# Antibody mutations against a bacterial ChrR-like cupin domain-containing protein

Target: MSWHKISYNGETGQGSYILKMEPGAKSLPHKHISYEEFLMLDGELIDPDNKVFKKGDFITFEPGSSHSSYTKTGCLLLVFQRARNEPLEK

Starting design, with VH and VL each numbered sequentially: VH: EVQLVESGGGLVQPGGSLRLSCAASGFSFDYFQMNWVRQAPGKGLEWVSYIDNEGDNIYYADSVKGRFTISRDNAKNSLYLQMNSLRAEDTAVYYCARNGFEVSSLNSFEHWGQGTLVTVSS VL: DIQLTQSPSSLSASVGDRVTITCQASQDFSNNLNWYQQKPGKAPKLLIYDIDLLHTGVPSRFSGSGSGTDFTFTISSLQPEDIATYYCQQIDDSGRYTFGGGTKVEIK

All structures and outcomes here were predicted by computation, and none was tested experimentally.

## VH S105->L + VL N31->E

Against the starting design, VH S105->L + VL N31->E had the advantage in predicted binding and became the template. VH 105 made no steady contact as either residue, while VL 31 went from grazing target S2 and W3 to grazing W3 and H4. VH N57 lost its hydrogen bond to target G24, so the contacts left the gain unexplained.

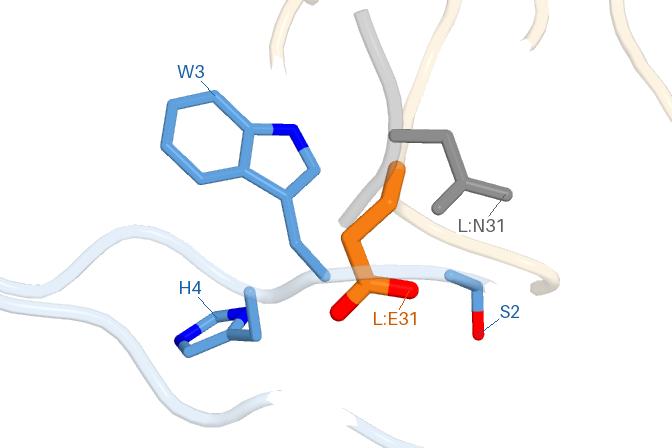
VL N31->E near target S2, W3 and H4, with the old side chain gray, the new one orange and target residues blue. Each close-up shows one of several predicted models, with close polar atoms joined by dashes; the text goes by what most predictions agree on, which may be fewer bonds.

## VH Y31->D + VH D56->G

The modelled grip of VH Y31->D + VH D56->G neither tightened nor loosened, and the template stayed. VH Y31 had packed against target P29, P87 and L88; aspartate met L28 and P29 and formed a salt bridge with K90. Glycine gave up the VH D56 salt bridge to target K26, so gains and losses may have cancelled.

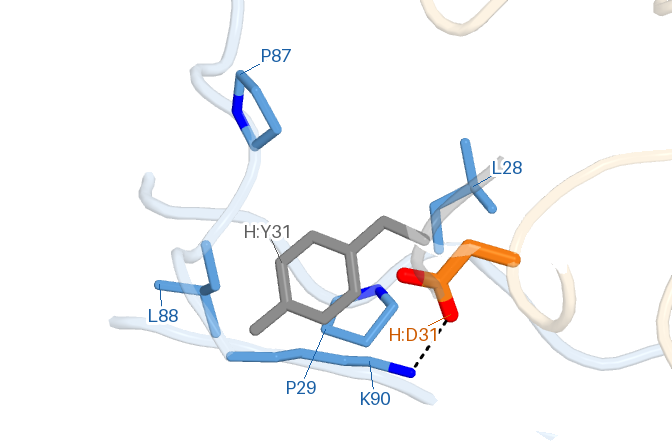
VH Y31->D with target L28, P29, P87, L88 and K90.

## VH F101->M + VH E102->D

VH F101->M + VH E102->D rendered the antibody a less potent binder in the prediction. In CDR-H3, F101 had rested against target L28, H30, E86 and P87, while E102 bonded to Y8, Q81 and R84. The variant could not be placed reliably, leaving the loss of a ring and the shortening of an acid as possible causes.

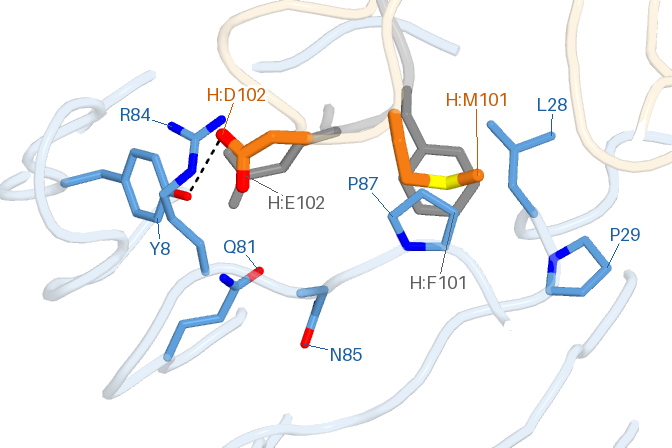
VH F101->M + VH E102->D near target L28, R84 and P87.

## VH S104->P + VL S30->G

On this prediction, VH S104->P + VL S30->G made binding stronger, and both were carried forward. Proline kept serine's packing against target W3 and Y8, while VL 30 stayed out of contact. The pose shifted: VH F32 reached target P87, VH L105 reached R84 and VL Y49 bonded to the G10 backbone, although some CDR-H3 contacts disappeared. Proline restricts the backbone and suits aromatic neighbours, which may have helped.

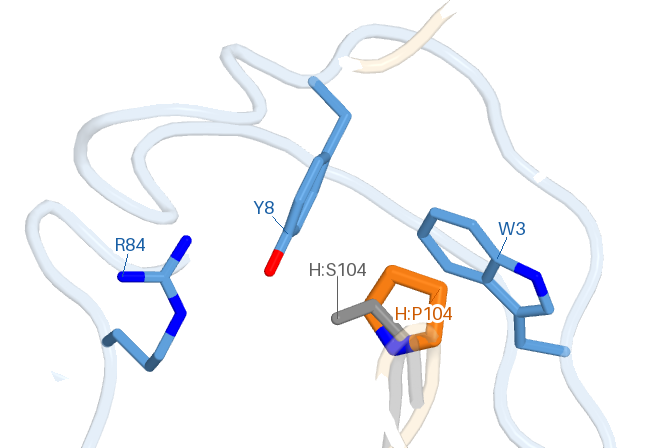
VH S104->P with target W3, Y8 and R84.

## VH G26->A + VH Y31->F + VH E102->T + VL Y49->V

VH G26->A + VH Y31->F + VH E102->T + VL Y49->V was likely a large setback. VH 26 remained out of contact and VH F31 still packed on target P29, but threonine lost the VH E102 bond to the target N85 backbone. Valine removed the framework tyrosine's bonds to target G10 and R84, and VL L54 left target E11. Either set of lost bonds could have mattered.

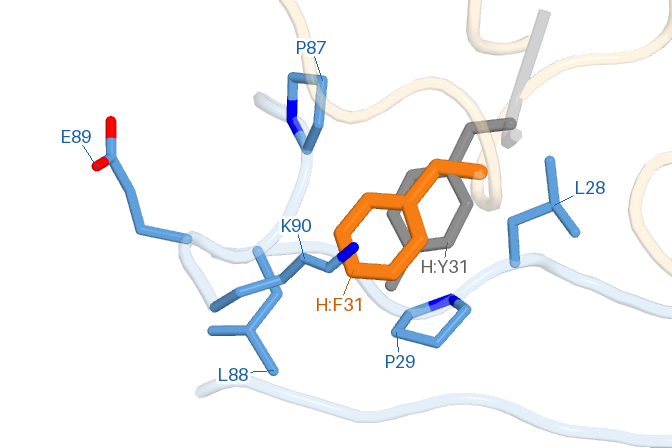
VH Y31->F beside target L28, P29, P87 and L88.

## VH F32->Y + VH E102->H

Between VH F32->Y + VH E102->H and the template, predicted binding favored the template. Tyrosine only brushed target P87, where phenylalanine had packed. Histidine kept the bond to the target N85 backbone and lay against R84, but VH L105 lost that arginine. Removing a negative charge near R84 may also have been costly.

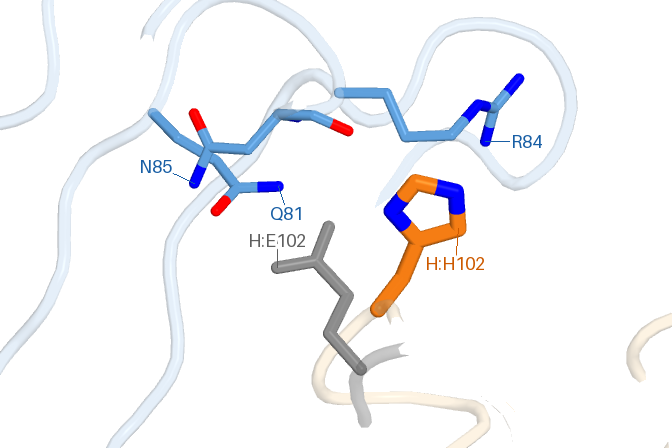
VH E102->H with target Q81, R84 and N85.

## VH Q33->N + VL I91->V

The computed grip of VH Q33->N + VL I91->V loosened. Neither original residue had a steady contact, and the new asparagine merely grazed target L28. Elsewhere, VH F32 and L105 lost their packing on target P87 and R84, suggesting an indirect effect of the shorter side chains.

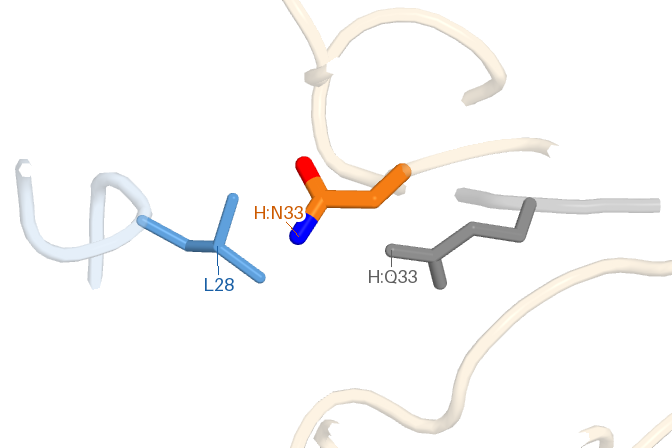
VH Q33->N near target L28.

## VH S28->T + VH N107->H

VH S28->T + VH N107->H rendered the antibody more potent in modelled binding, giving a new template. Serine had only skimmed target E89 and K90, whereas threonine packed against K90, plausibly helped by its extra methyl group. VH 107 made no steady contact either way, though an indirect contribution remained possible.

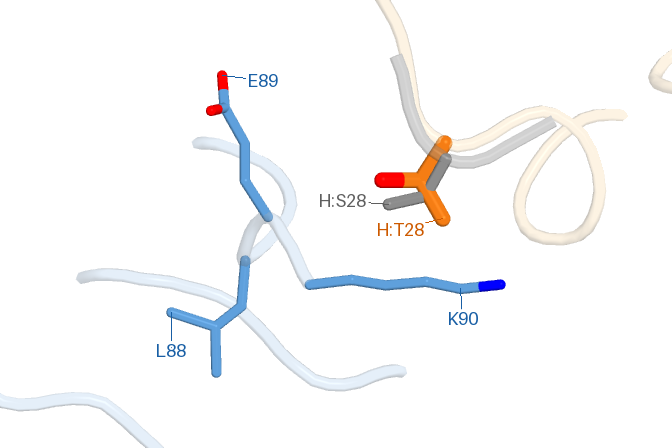
VH S28->T with target L88, E89 and K90.

## VL D50->N + VL L53->E

On this prediction, VL D50->N + VL L53->E made binding much weaker. Asparagine replaced a hydrogen bond to target W3 with simple packing. Leucine had covered target W3, Y8 and G10; glutamate lost W3 but gained a salt bridge to K5 and a bond to the G10 backbone. A charge may have fitted poorly on this aromatic patch.

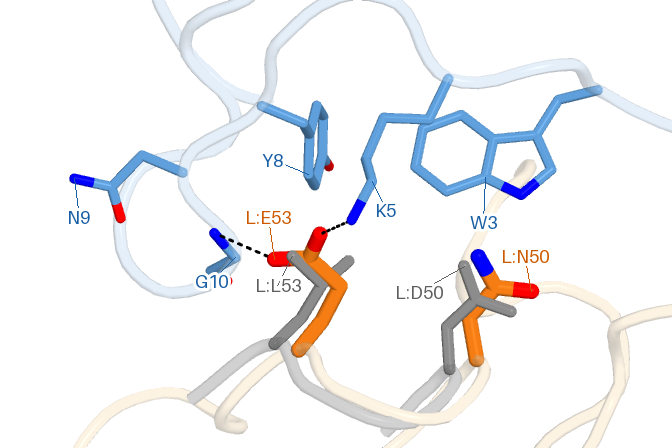
VL D50->N + VL L53->E near target W3, K5, Y8 and G10.

## VH T28->S + VH L105->I + VL D50->S + VL L53->Y

VH T28->S + VH L105->I + VL D50->S + VL L53->Y was predicted to be a major setback. The VH mutations gave up packing on target K90 and R84, and VL S50 lost the bond to W3. VL Y53 kept leucine's partners and bonded to target K5, but VL Y49 lost G10. The added contact apparently could not offset these scattered losses.

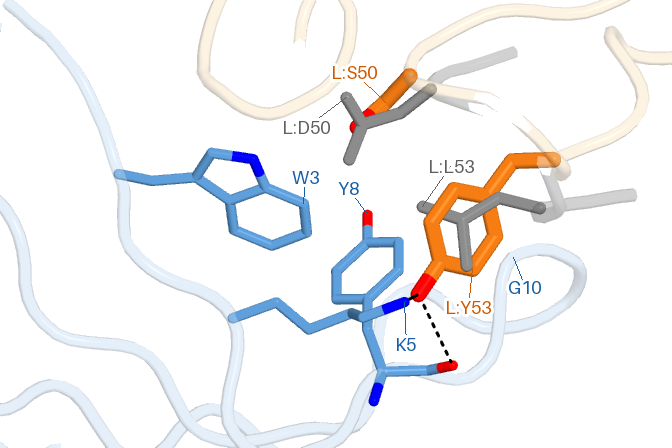
VL D50->S + VL L53->Y with target W3, K5, Y8 and G10.

## VL Y49->G + VL L53->I

Against VL Y49->G + VL L53->I, the template held the advantage in computed binding. Glycine erased the tyrosine's contacts with target G10 and R84, and isoleucine traded G10 for K5. VL L54 and T56 also let go of target E11, suggesting that the tyrosine helped seat CDR-L2.

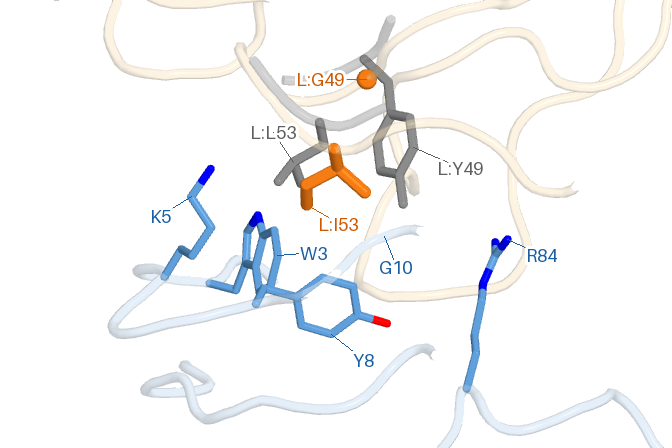
VL Y49->G + VL L53->I near target W3, Y8, G10 and R84.

## VH Y31->P + VH F101->Y + VH L105->I + VL L54->I

The predicted grip of VH Y31->P + VH F101->Y + VH L105->I + VL L54->I loosened sharply. VH Y101 kept the ring's contacts and added a bond to the target P29 backbone. However, proline lost VH Y31's packing on target L28, P29 and P87, VH I105 left R84, and VL I54 lost the backbone bond to E11. Branching close to the backbone may have made isoleucine a poor substitute for either leucine.

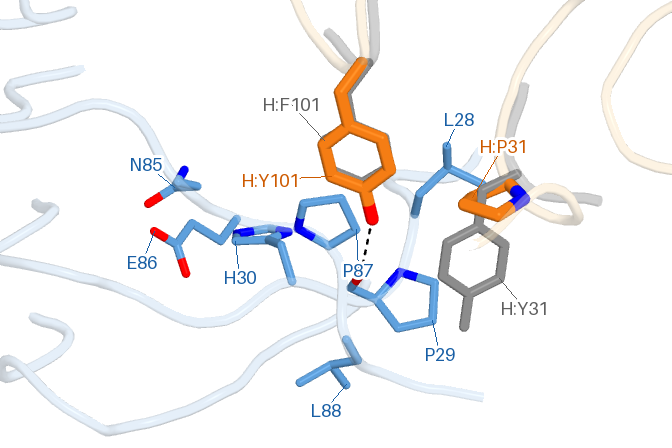
VH Y31->P + VH F101->Y near target L28, P29, H30 and P87.

## VH F101->L + VL L54->F

VH F101->L + VL L54->F rendered the antibody a far less potent binder in the model. VL F54 preserved both the packing and the backbone bond with target E11. VH L101 kept target E86 and P87 but no longer reached L28 or H30, making the missing ring the likelier cause.

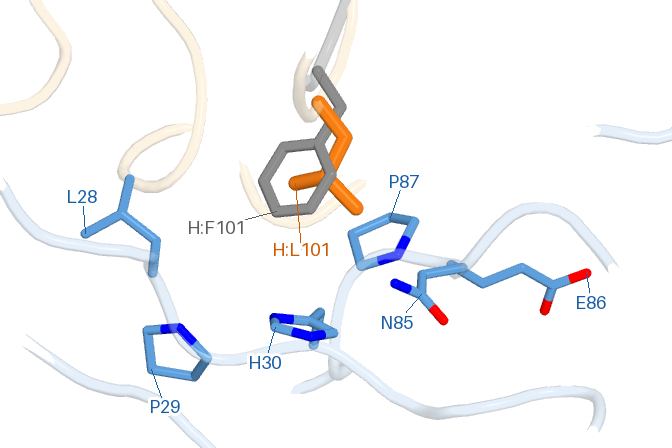
VH F101->L with target L28, H30, E86 and P87.

## VH Y31->S + VL Y49->M

On this prediction, VH Y31->S + VL Y49->M made binding far weaker. Serine only brushed target L28 and P87, where tyrosine had packed. Methionine, lacking a hydroxyl, lost the bonds to target G10 and R84. As with valine and glycine at VL 49, VL L54 came away from target E11.

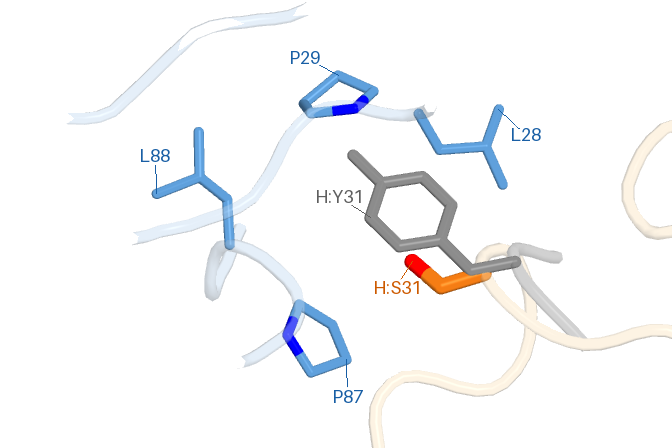
VH Y31->S with target L28, P29, P87 and L88.

## VH D30->M + VH P104->I

VH D30->M + VH P104->I was likely a setback. Methionine lost aspartate's faint contact with target K90. Isoleucine added target K5 and Y17 to proline's W3 and Y8, but VH L105 lost R84 and VL L53 lost W3. The bulkier, less constrained residue may have displaced its neighbours.

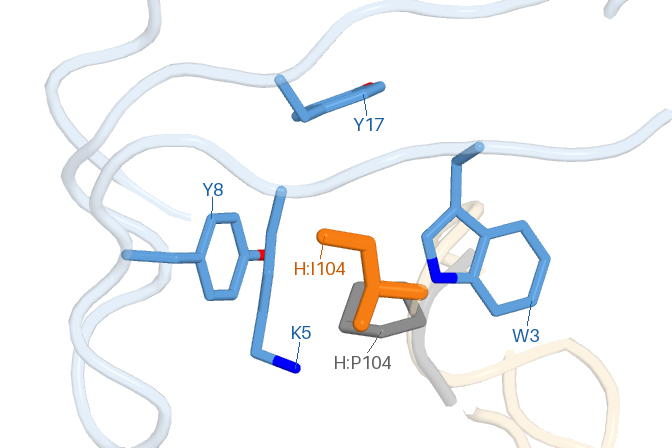
VH P104->I with target W3, K5, Y8 and Y17.

## VH D30->E + VH F32->L + VH Q33->N + VH D56->E

Against the template, VH D30->E + VH F32->L + VH Q33->N + VH D56->E had the advantage in predicted binding and was kept. Leucine preserved phenylalanine's packing on target P87, and the other three new residues made no steady contact. VH E102 gained a bond to target N85, while VH Y31 exchanged L28 and P87 for L88. These small changes did not clearly explain the gain. VH Q33->N had earlier accompanied a loss, so its own effect remained uncertain.

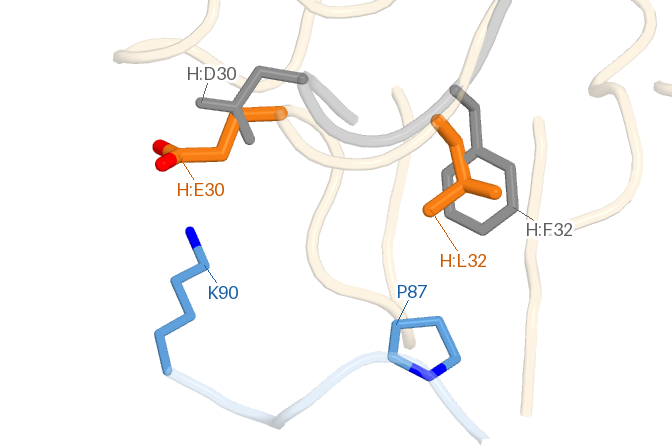
VH D30->E + VH F32->L near target P87 and K90.

## What the predictions favored

The last design was the best overall, with predicted binding far better than at the start and a moderately confident modelled interface.

Its sequence: VH: EVQLVESGGGLVQPGGSLRLSCAASGFTFEYLNMNWVRQAPGKGLEWVSYIDNEGENIYYADSVKGRFTISRDNAKNSLYLQMNSLRAEDTAVYYCARNGFEVPLLHSFEHWGQGTLVTVSS VL: DIQLTQSPSSLSASVGDRVTITCQASQDFGENLNWYQQKPGKAPKLLIYDIDLLHTGVPSRFSGSGSGTDFTFTISSLQPEDIATYYCQQIDDSGRYTFGGGTKVEIK

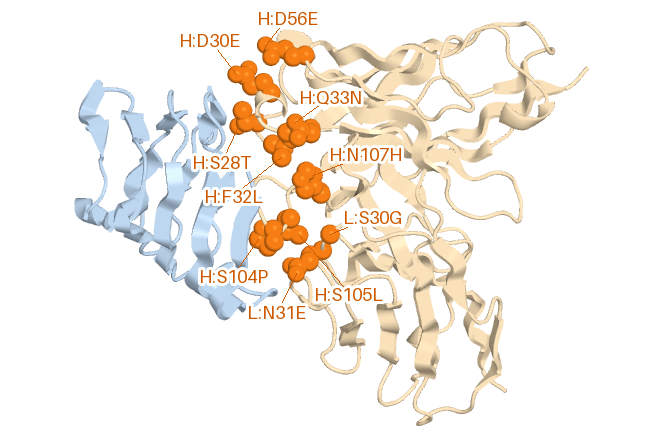
The final complex, with the target pale blue, the binder pale orange and side chains that differ from the start as orange spheres.

Every design combined mutations, so preferences at single positions remained inferences. Around target L28, P29, H30 and E86 to K90, the predictions favored phenylalanine at VH 101, a nonpolar residue at VH 32, threonine at VH 28 and tyrosine at VH 31, where aspartate also seemed tolerable. Beside target R84 and N85, they favored glutamate at VH 102 and leucine at VH 105.

Target W3 and Y8 suited compact nonpolar residues: VH V103, VH P104 and VL L53. Polar contacts surrounded them, from VL D50 to target W3, VL D52 to K5, VL L54 and T56 to E11, and VL Y49 to both G10 and R84.

The predictions argued against replacing VL Y49, removing the ring at VH 101, shortening or neutralizing VH E102, and swapping the interface leucines for isoleucine. They also gave little reason to seek extra contacts with target K5 at the expense of the existing fit around W3, Y8 and G10.